Engineer: The target is a DUF721 domain-containing protein from Acidobacteriota.

Target sequence: MKQSRPVARQPQNALNQYVAALEEVYPAAKGRAHITVRSDNRVMVSVPLPTRVRERMRLFDQMAEVGTKLLLETDQYIILSGQ

Starting minibinder: NSDRLERKYKARIRELLEEVKRKEKEVDRIKREIEKTGEELDEEKEEVDGILDKVEEVKQALNEFEKGGVDPEDALYILNVLEQYIVDLKSLIQ

The two are predicted to dock like this:
């Protein structure tokens, strides 16, 4: 069975890739991501973050790399946050 | 279209630089409050100092970007890091 149309690049697709990458590097986020769209089309992915600053900053650095690639590829701006 | 994307986010990067400067002042004020109380809150002081170090790194990178010394992908990476840190600083300060 052939697909009737290819998957288009959409904000939803970028968000799915971002969350998948997050869950890979930080499994505690699994099933806990809450999505909020902020001003200027910034998408905020909120999860319970590591409590130690160094772990949290490392996670931010890792996810900034993912977010930057998705911004360049899809024009979708995604950031990680707590809660 | 890398020129268009760069122009779009250059204005945003400048806005973030101003926001970082405001948050830096707020974090500096909190640091002084901790020192003034005379309490030894070593873990919280280390957290504040770590954030201030990262803020300074981002300020330097943004200044280099404005001089044309940082390629656009690095600038966008810095933007993402900075926005995450600003949100995190807000939760620390409350």
């Amino acid at each position: 069975m052939k697909q009737s149309r290819p998957v288009a690049r959409q904000p939803q697709n970028a968000l799915n890739q971002y969350v998948a990458a997050l869950e890979e590097v930080y499994p505690a986020a699994k099933g806990r991501a809450h999505i909020t769209v902020r001003s200027d089309n910034r998408v905020m992915v909120s999860v319970p973050l590591p409590t130690r600053v160094r772990e949290r900053m490392r996670l931010f650095d890792q996810m900034a790399e993912v977010g930057t690639k998705l911004l360049l590829e899809t024009d979708q701006y995604i950031i990680l946050s707590g809660q | 279209n890398s020129d268009r994307l760069e122009r779009k986010y250059k204005a945003r990067i400048r806005e973030l630089l101003e926001e970082v400067k405001r948050k830096e002042k707020e974090v500096d004020r909190i640091k002084r409050e901790i020192e003034k109380t005379g309490e030894e809150l070593d873990e919280e002081k280390e957290e504040v100092d770590g954030i201030l170090d990262k803020v300074e790194e981002v300020k330097q990178a943004l200044n280099e970007f404005e001089k044309g010394g940082v390629d656009p992908e690095d600038a966008l990476y810095i933007l993402n890091v900075l926005e995450q840190y600003i949100v995190d600083l807000k939760s620390l300060i409350q």

Analyst: All structures and effects on binding discussed here are computed predictions rather than measurements.

Engineer: Determine whether binding rises after E43Q, K54E, N80Y and Y85R in the binder.

Analyst: No, predicted binding falls sharply, and the variant has no reliable docked position. In the baseline, helix 3 residue N80 hydrogen-bonds to the backbone of target I78, while its neighbor Y85 lies against target M57 and F60 and hydrogen-bonds to D61. Binder E43 and K54 make no lasting contact, so I suspect the helix 3 mutations. The starting design stays.

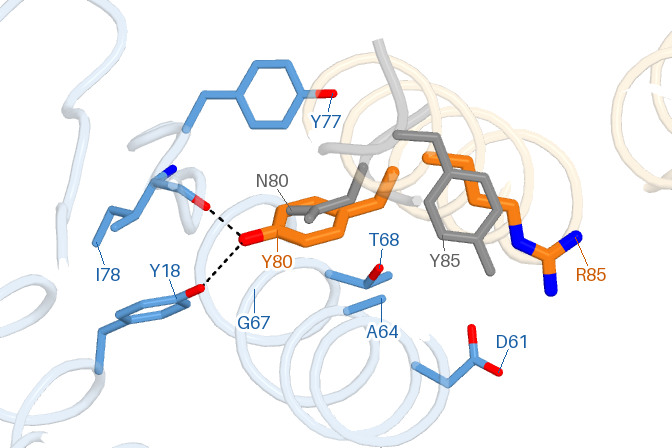
N80Y and Y85R near target D61, A64 and I78, with old side chains gray, new ones orange and target residues blue. Only one of the repeated predictions is pictured each time, with dashes for its possible hydrogen bonds; some don't hold up in repeat predictions, and the text doesn't count them.

Engineer: Is Y85N alone a gain or a loss, in your view?

Analyst: Seemingly a loss: predicted binding weakens and the placement is uncertain, so we keep tyrosine. Asparagine can hydrogen-bond, but is probably too small and polar to replace a ring covering the target's greasy M57 and F60.

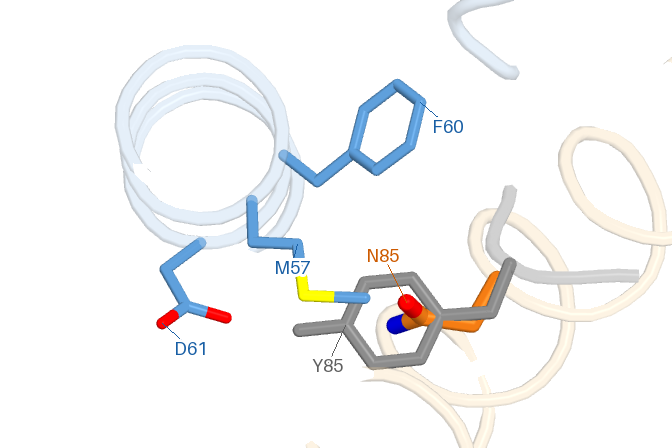
Y85N beside target M57, F60 and D61.

Engineer: Is the binder mutation Y77R something I'd regret ordering?

Analyst: No, it improves predicted binding and becomes the baseline. This helix 3 arginine keeps the tyrosine's contacts with target A64 and E65 and also reaches T68. A long, positive side chain plausibly suits a surface bearing the acidic D61 and E65. Target D61 also trades its hydrogen bond with binder Y85 for a salt bridge with binder K54.

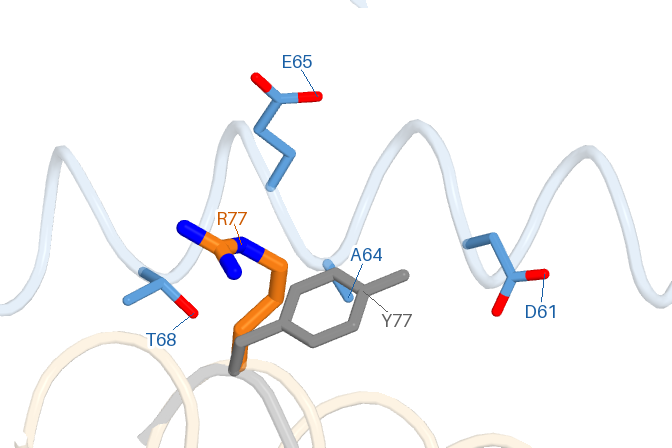
Y77R with target D61, A64, E65 and T68.

Engineer: What would you expect from E73Y, L76Y, R77N and Q84V?

Analyst: Expect much weaker binding, with no trustworthy pose, so the baseline stands. All four sit on helix 3. Binder E73 and L76 touch target L72 and L71, R77 reaches along the same target helix, and Q84 hydrogen-bonds to the backbones of target F60 and L80. Valine cannot make those side-chain bonds and asparagine lacks arginine's reach, but I can't apportion the blame.

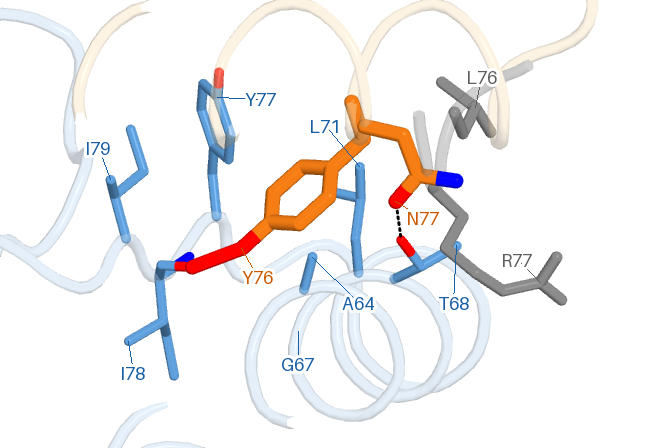
L76Y and R77N near target A64, T68, L71 and Y77.

Engineer: If you tried L16I, V81L, Q84S and V87D, what would you anticipate?

Analyst: A predicted improvement, and all four carry forward. Binder position 81 shifts from target A64 to F60 and D61, where leucine may cover more nonpolar surface. The smaller S84 still touches target F60 and bonds to the L80 backbone. Binder D87 hydrogen-bonds to target S81, which valine only grazes. Position 16, in helix 1, stays off the interface. The credit belongs to the group.

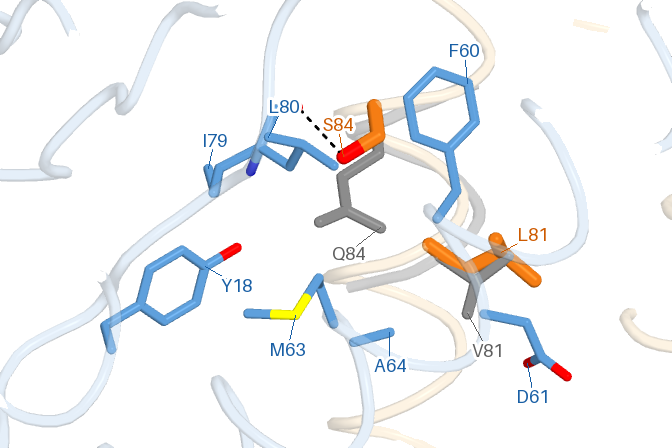
Q84S and V81L near target F60, D61, A64 and L80.

Engineer: What happens to binding if we go with R77A, N80Q and Y85L?

Analyst: Predicted binding gets far weaker and no convincing complex forms, so we drop them. Alanine removes the salt bridge that binder R77 now makes with target D61. Glutamine may be too long to preserve N80's bond to the target I78 backbone, and leucine replaces the ring against target M57. Any of these could matter.

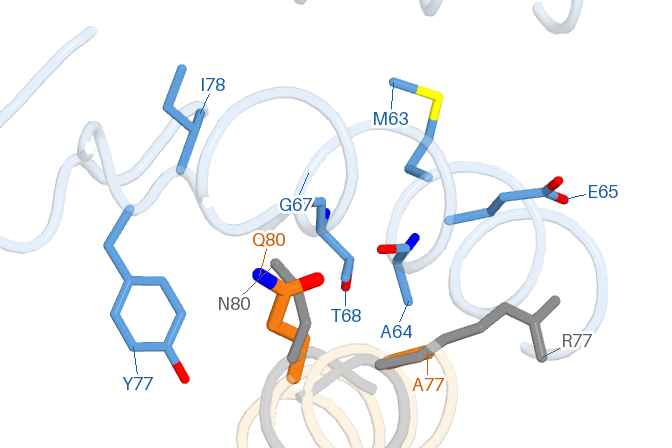
N80Q and R77A, with the variant laid onto the earlier design's pose, near target A64, E65, T68 and I78.

Engineer: Determine whether binding rises after E43D, E47L and E83H.

Analyst: Yes, it rises in the prediction, giving a new baseline. On helix 2, D43 sits closer against target V53, and L47 keeps glutamate's contacts with target V53 and M57, probably a better match for those hydrophobic residues. On helix 3, H83 exchanges salt bridges to target R38 and R42 for hydrogen bonds to target R42 and Y77. Those salt bridges appear replaceable, at least in this combination.

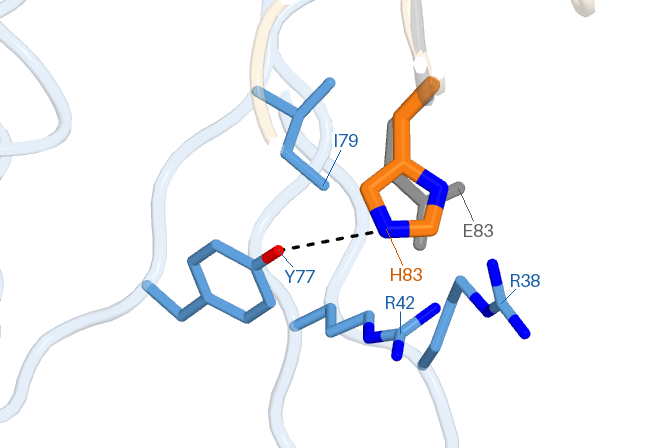
E83H with target R38, R42, Y77 and I79.

Engineer: Do Y9H, L47N and R77M make a gain or a loss?

Analyst: Seemingly a large predicted loss, so none is kept. Binder position 9, in helix 1, loses touch with target L72. N47 still meets target V53 and M57, but puts a polar group against them. M77 retains target E65 and T68 while losing A64 and the D61 salt bridge. That fits a preference for positive charge there, without isolating it.

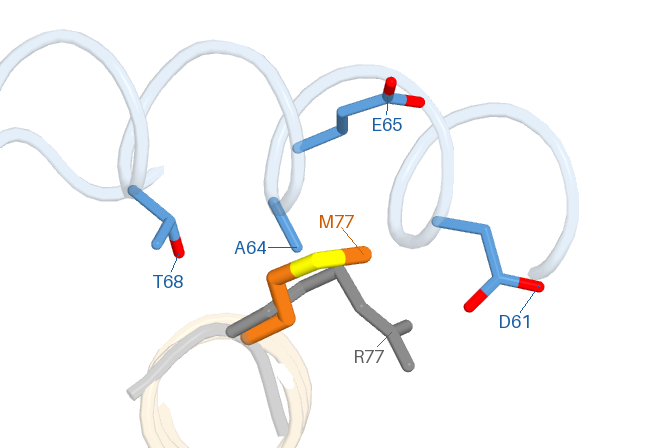
R77M with target D61, A64, E65 and T68.

Engineer: Would I regret ordering V58A, P72F and S91K?

Analyst: No, predicted binding improves, and this becomes the baseline. None of the old residues has a lasting target contact. Now, at opposite ends of helix 3, F72 rests against target L72 and K91 hydrogen-bonds to the backbone of target G82. Binder A58 stays off the interface, while binder L5 gains contact with target E73 through D75. Extending the contact surface at both ends may explain the gain.

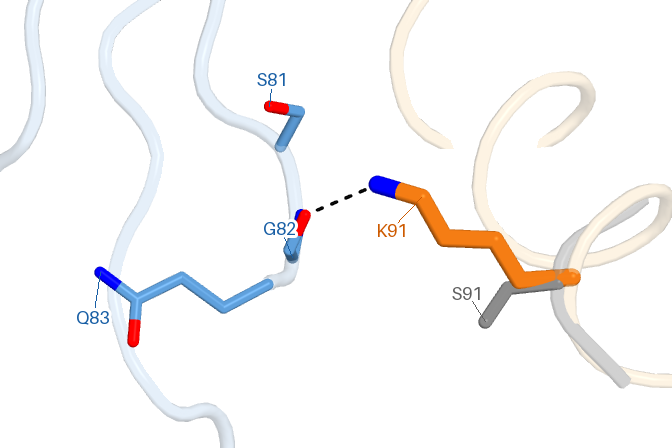
S91K beside target S81, G82 and Q83.

Engineer: What would you expect from L5Y, Y9F and L81N?

Analyst: Expect weaker binding, so the baseline holds. Binder positions 5 and 9 both lose their contacts around target L71 through D75, and phenylalanine lacks the hydroxyl that bonds to D75. Binder N81 gains a hydrogen bond to target D61 but leaves F60, and binder R77 loses its D61 salt bridge. The new polar contacts apparently don't compensate.

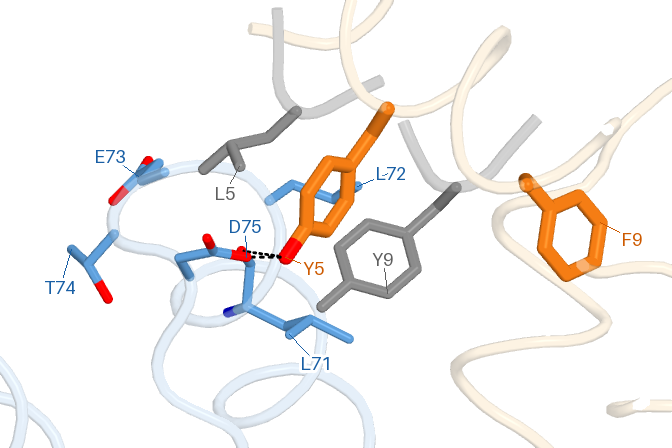
L5Y and Y9F near target L71 through D75.

Engineer: What would you anticipate from L5E alone?

Analyst: Essentially no predicted change, and leucine stays. Glutamate gives up the contacts with target L72 through D75. Binder K8 also loses its salt bridge to target D75, and binder Y9 leaves L71 and L72. Since that costs so little, I infer that these helix 1 contacts are peripheral.

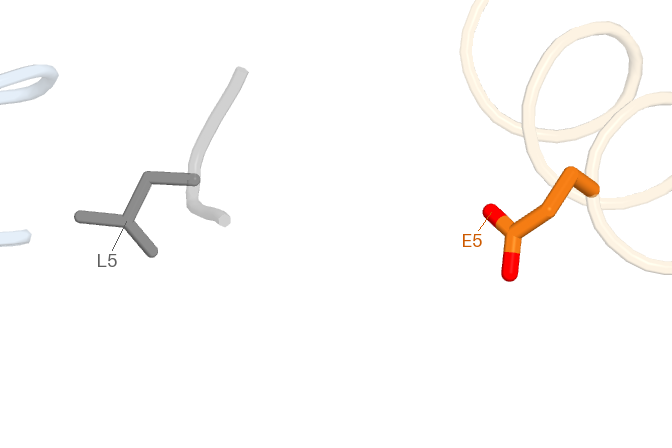
L5E, with the old binder laid onto the new pose and no target residue close enough to draw.

Engineer: What happens if we go with L5D, S84F and Y85R?

Analyst: Predicted binding gets much weaker, and we discard them. Binder D5 loses its contacts, much as the tolerated glutamate does, pointing suspicion at helix 3. Yet F84 touches more of the target, adding M63, A64 and I79, and R85 keeps M57 and F60 while forming a salt bridge with D61. Those gains don't explain the decline. Perhaps phenylalanine crowds the site, and serine's bond to the target L80 backbone is missed.

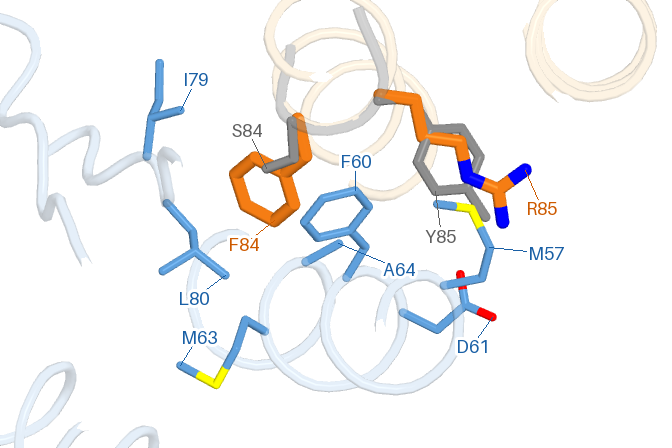
S84F and Y85R near target M57, F60, D61 and L80.

Engineer: Determine whether binding rises after E6M, E19Q, L79Y and H83T.

Analyst: No, predicted binding falls, so the baseline remains. Binder Q19 loses glutamate's salt bridge to target R42, and T83 loses histidine's hydrogen bond to that same arginine, along with its contact to target Y77. Binder Y79 now leans on target Y77, while position 6 loses only a faint touch on target L72. Leaving R42 without these partners is a plausible cause.

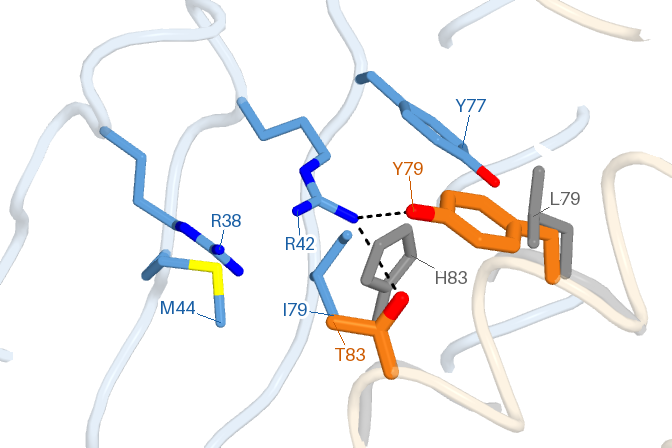
H83T and L79Y near target R42, Y77 and I79.

Engineer: Are E46D, E73R, L79F and K91Q a gain or a loss?

Analyst: Seemingly neither; the prediction is a wash, and we don't adopt them. Binder D46 keeps the salt bridge to target R54, R73 still touches target L72 despite the reversed charge, and Q91 preserves the bond to the G82 backbone. Binder F79 adds contact with target Y77 without evident benefit. Preserving the existing interactions may be why little changes.

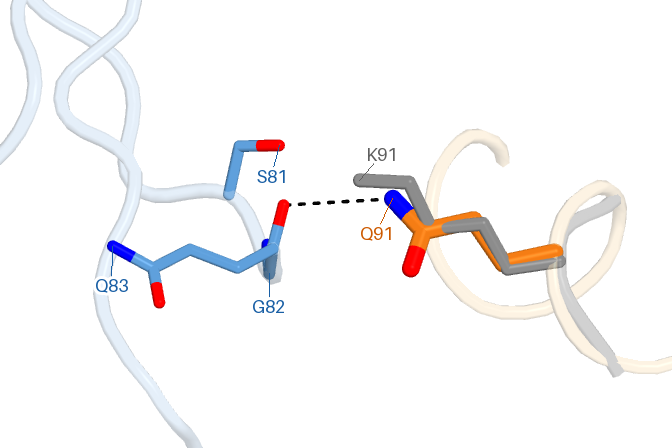
K91Q beside target S81, G82 and Q83.

Engineer: Would I regret ordering E6F, E19R, K91M and L92Y?

Analyst: Probably; predicted binding gets far worse, so the baseline is unchanged. Binder R19 puts a positive charge beside target R42, likely turning attraction into repulsion. M91 has no side-chain donor for the target G82 backbone. Binder F6 makes no stable contact, and Y92, like leucine, only brushes target R56. Positions 19 and 91 are the likelier culprits.

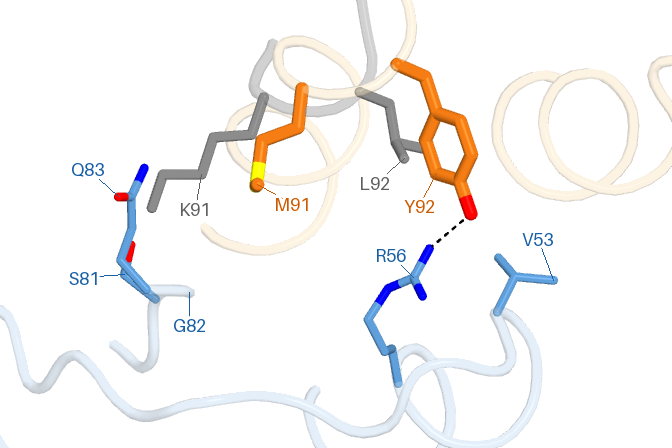
K91M and L92Y near target R56, G82 and Q83.

Engineer: What would you expect from E6K, E46G and G50R?

Analyst: Expect roughly unchanged binding, and we leave them out. Binder G46 loses the salt bridge to target R54, while R50, a turn further along helix 2, reaches target M57 and pairs with D61. Binder R77 loses its own bridge to D61, so gains and losses may cancel. Position 6 still only skims target L72.

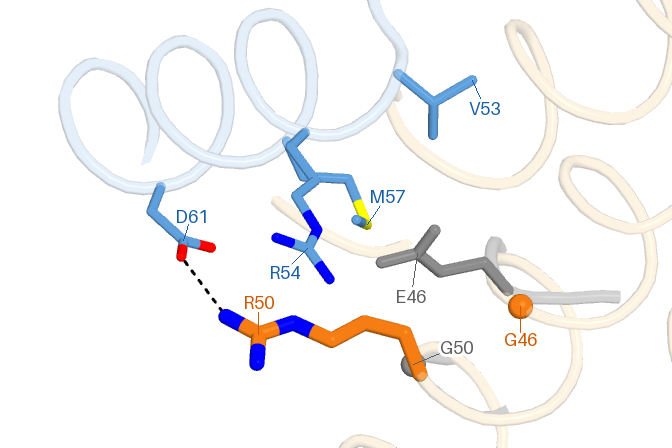
E46G and G50R near target V53, R54, M57 and D61.

Engineer: If you tried S2N, K8S and L81F, what would you anticipate?

Analyst: A steep predicted decline, so we keep the baseline. Binder N2 and S8 make no lasting contact, removing K8's salt bridge to target D75, and binder L5 comes away too. But L5E sheds similar contacts harmlessly. F81 touches target F60 and D61 just as leucine does, so the contacts leave this result unexplained; the bulkier ring may fit poorly.

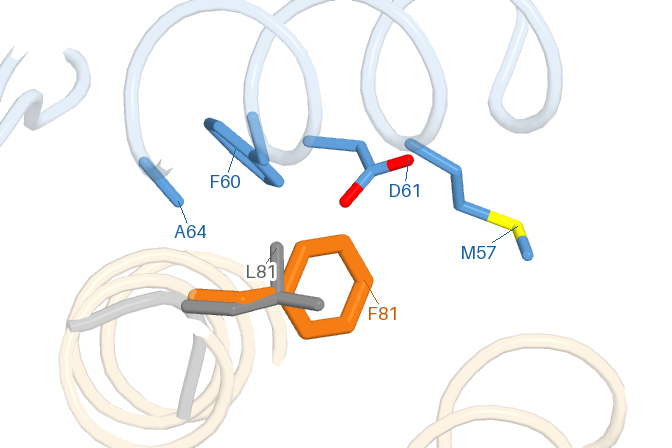
L81F with target M57, F60, D61 and A64.

Engineer: What happens if we go with K8L, Y9H, E46S and D87E?

Analyst: Predicted binding gets weaker, and none carries forward. Binder L8 and H9 lose the bonds to target D75, S46 loses the bridge to target R54, and E87 loses aspartate's light contact with target S81 and G82. Some of these losses are tolerated in other variants, so their sum may be what hurts.

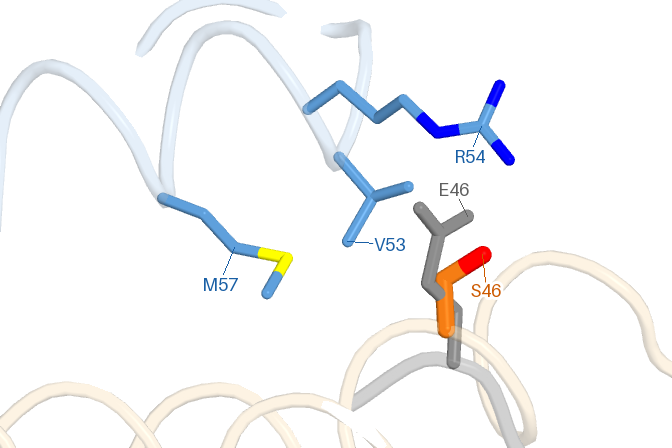
E46S near target V53, R54 and M57.

Engineer: Determine whether binding rises after S2Y, D43L and S84I.

Analyst: No, predicted binding falls, and the baseline stays. Binder Y2 makes no stable contact and L43 leaves target V53. Binder I84 touches target F60 and L80 but cannot make serine's hydrogen bond to the L80 backbone. As with valine and phenylalanine, a nonpolar residue at 84 accompanies a decline, though never as the only mutation.

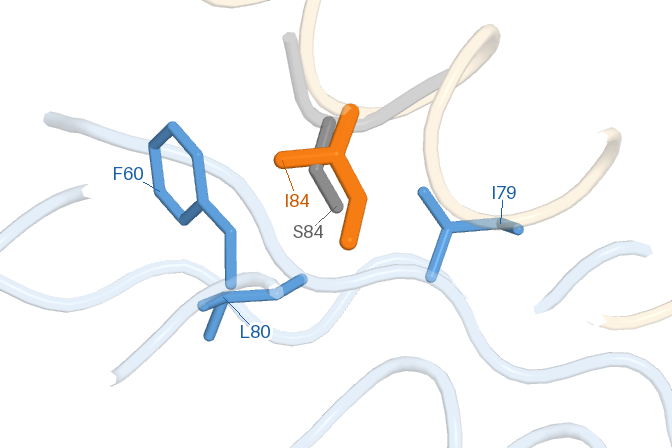
S84I with target F60, I79 and L80.

Engineer: Which design is best overall, and what does this target want?

Analyst: The best is the baseline completed by V58A, P72F and S91K. It also carries L16I, E43D, E47L, Y77R, V81L, E83H, Q84S and V87D. Its predicted binding is far better than the starting design's, with a confidently modelled interface.

Final sequence: NSDRLERKYKARIREILEEVKRKEKEVDRIKREIEKTGEELDDEKELVDGILDKVEEAKQALNEFEKGGVDFEDALRILNLLHSYIDDLKKLIQ

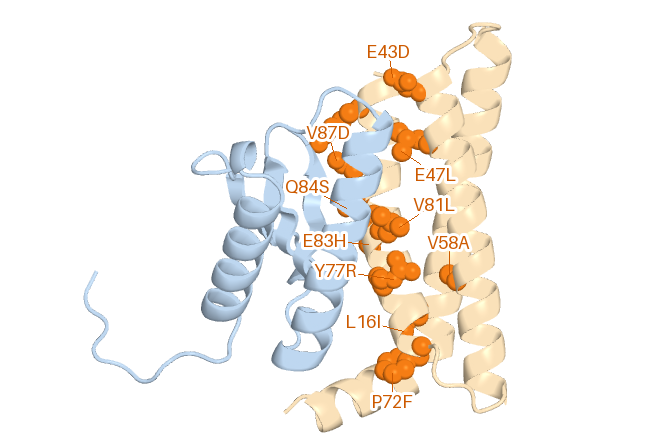
The whole final complex, with the target pale blue, the binder pale orange and side chains that differ from the start as orange spheres.

Analyst: The predictions favor an interface carried by binder helix 3. Single mutations support arginine at 77, near target D61, E65 and T68, and tyrosine at 85, over target M57 and F60. The remaining preferences are inferred from combined mutations and retained contacts.

They favor hydrogen-bonding side chains facing the target's backbone: binder N80 to I78, S84 to L80, and lysine or glutamine at 91 to G82. Moderate hydrophobic bulk suits binder 47 and 81, with leucines against target V53, M57 and F60, while binder F72 covers target L72. Around the edge, binder E19 and H83 partner target R42, and binder D88 pairs with target R56. Binder positions 5, 46 and 73 look more forgiving.

The predictions argue against a positive charge facing target R42, a short or uncharged residue at binder 77, a small polar one at 85, a nonpolar one at 84, and an aromatic ring at 81.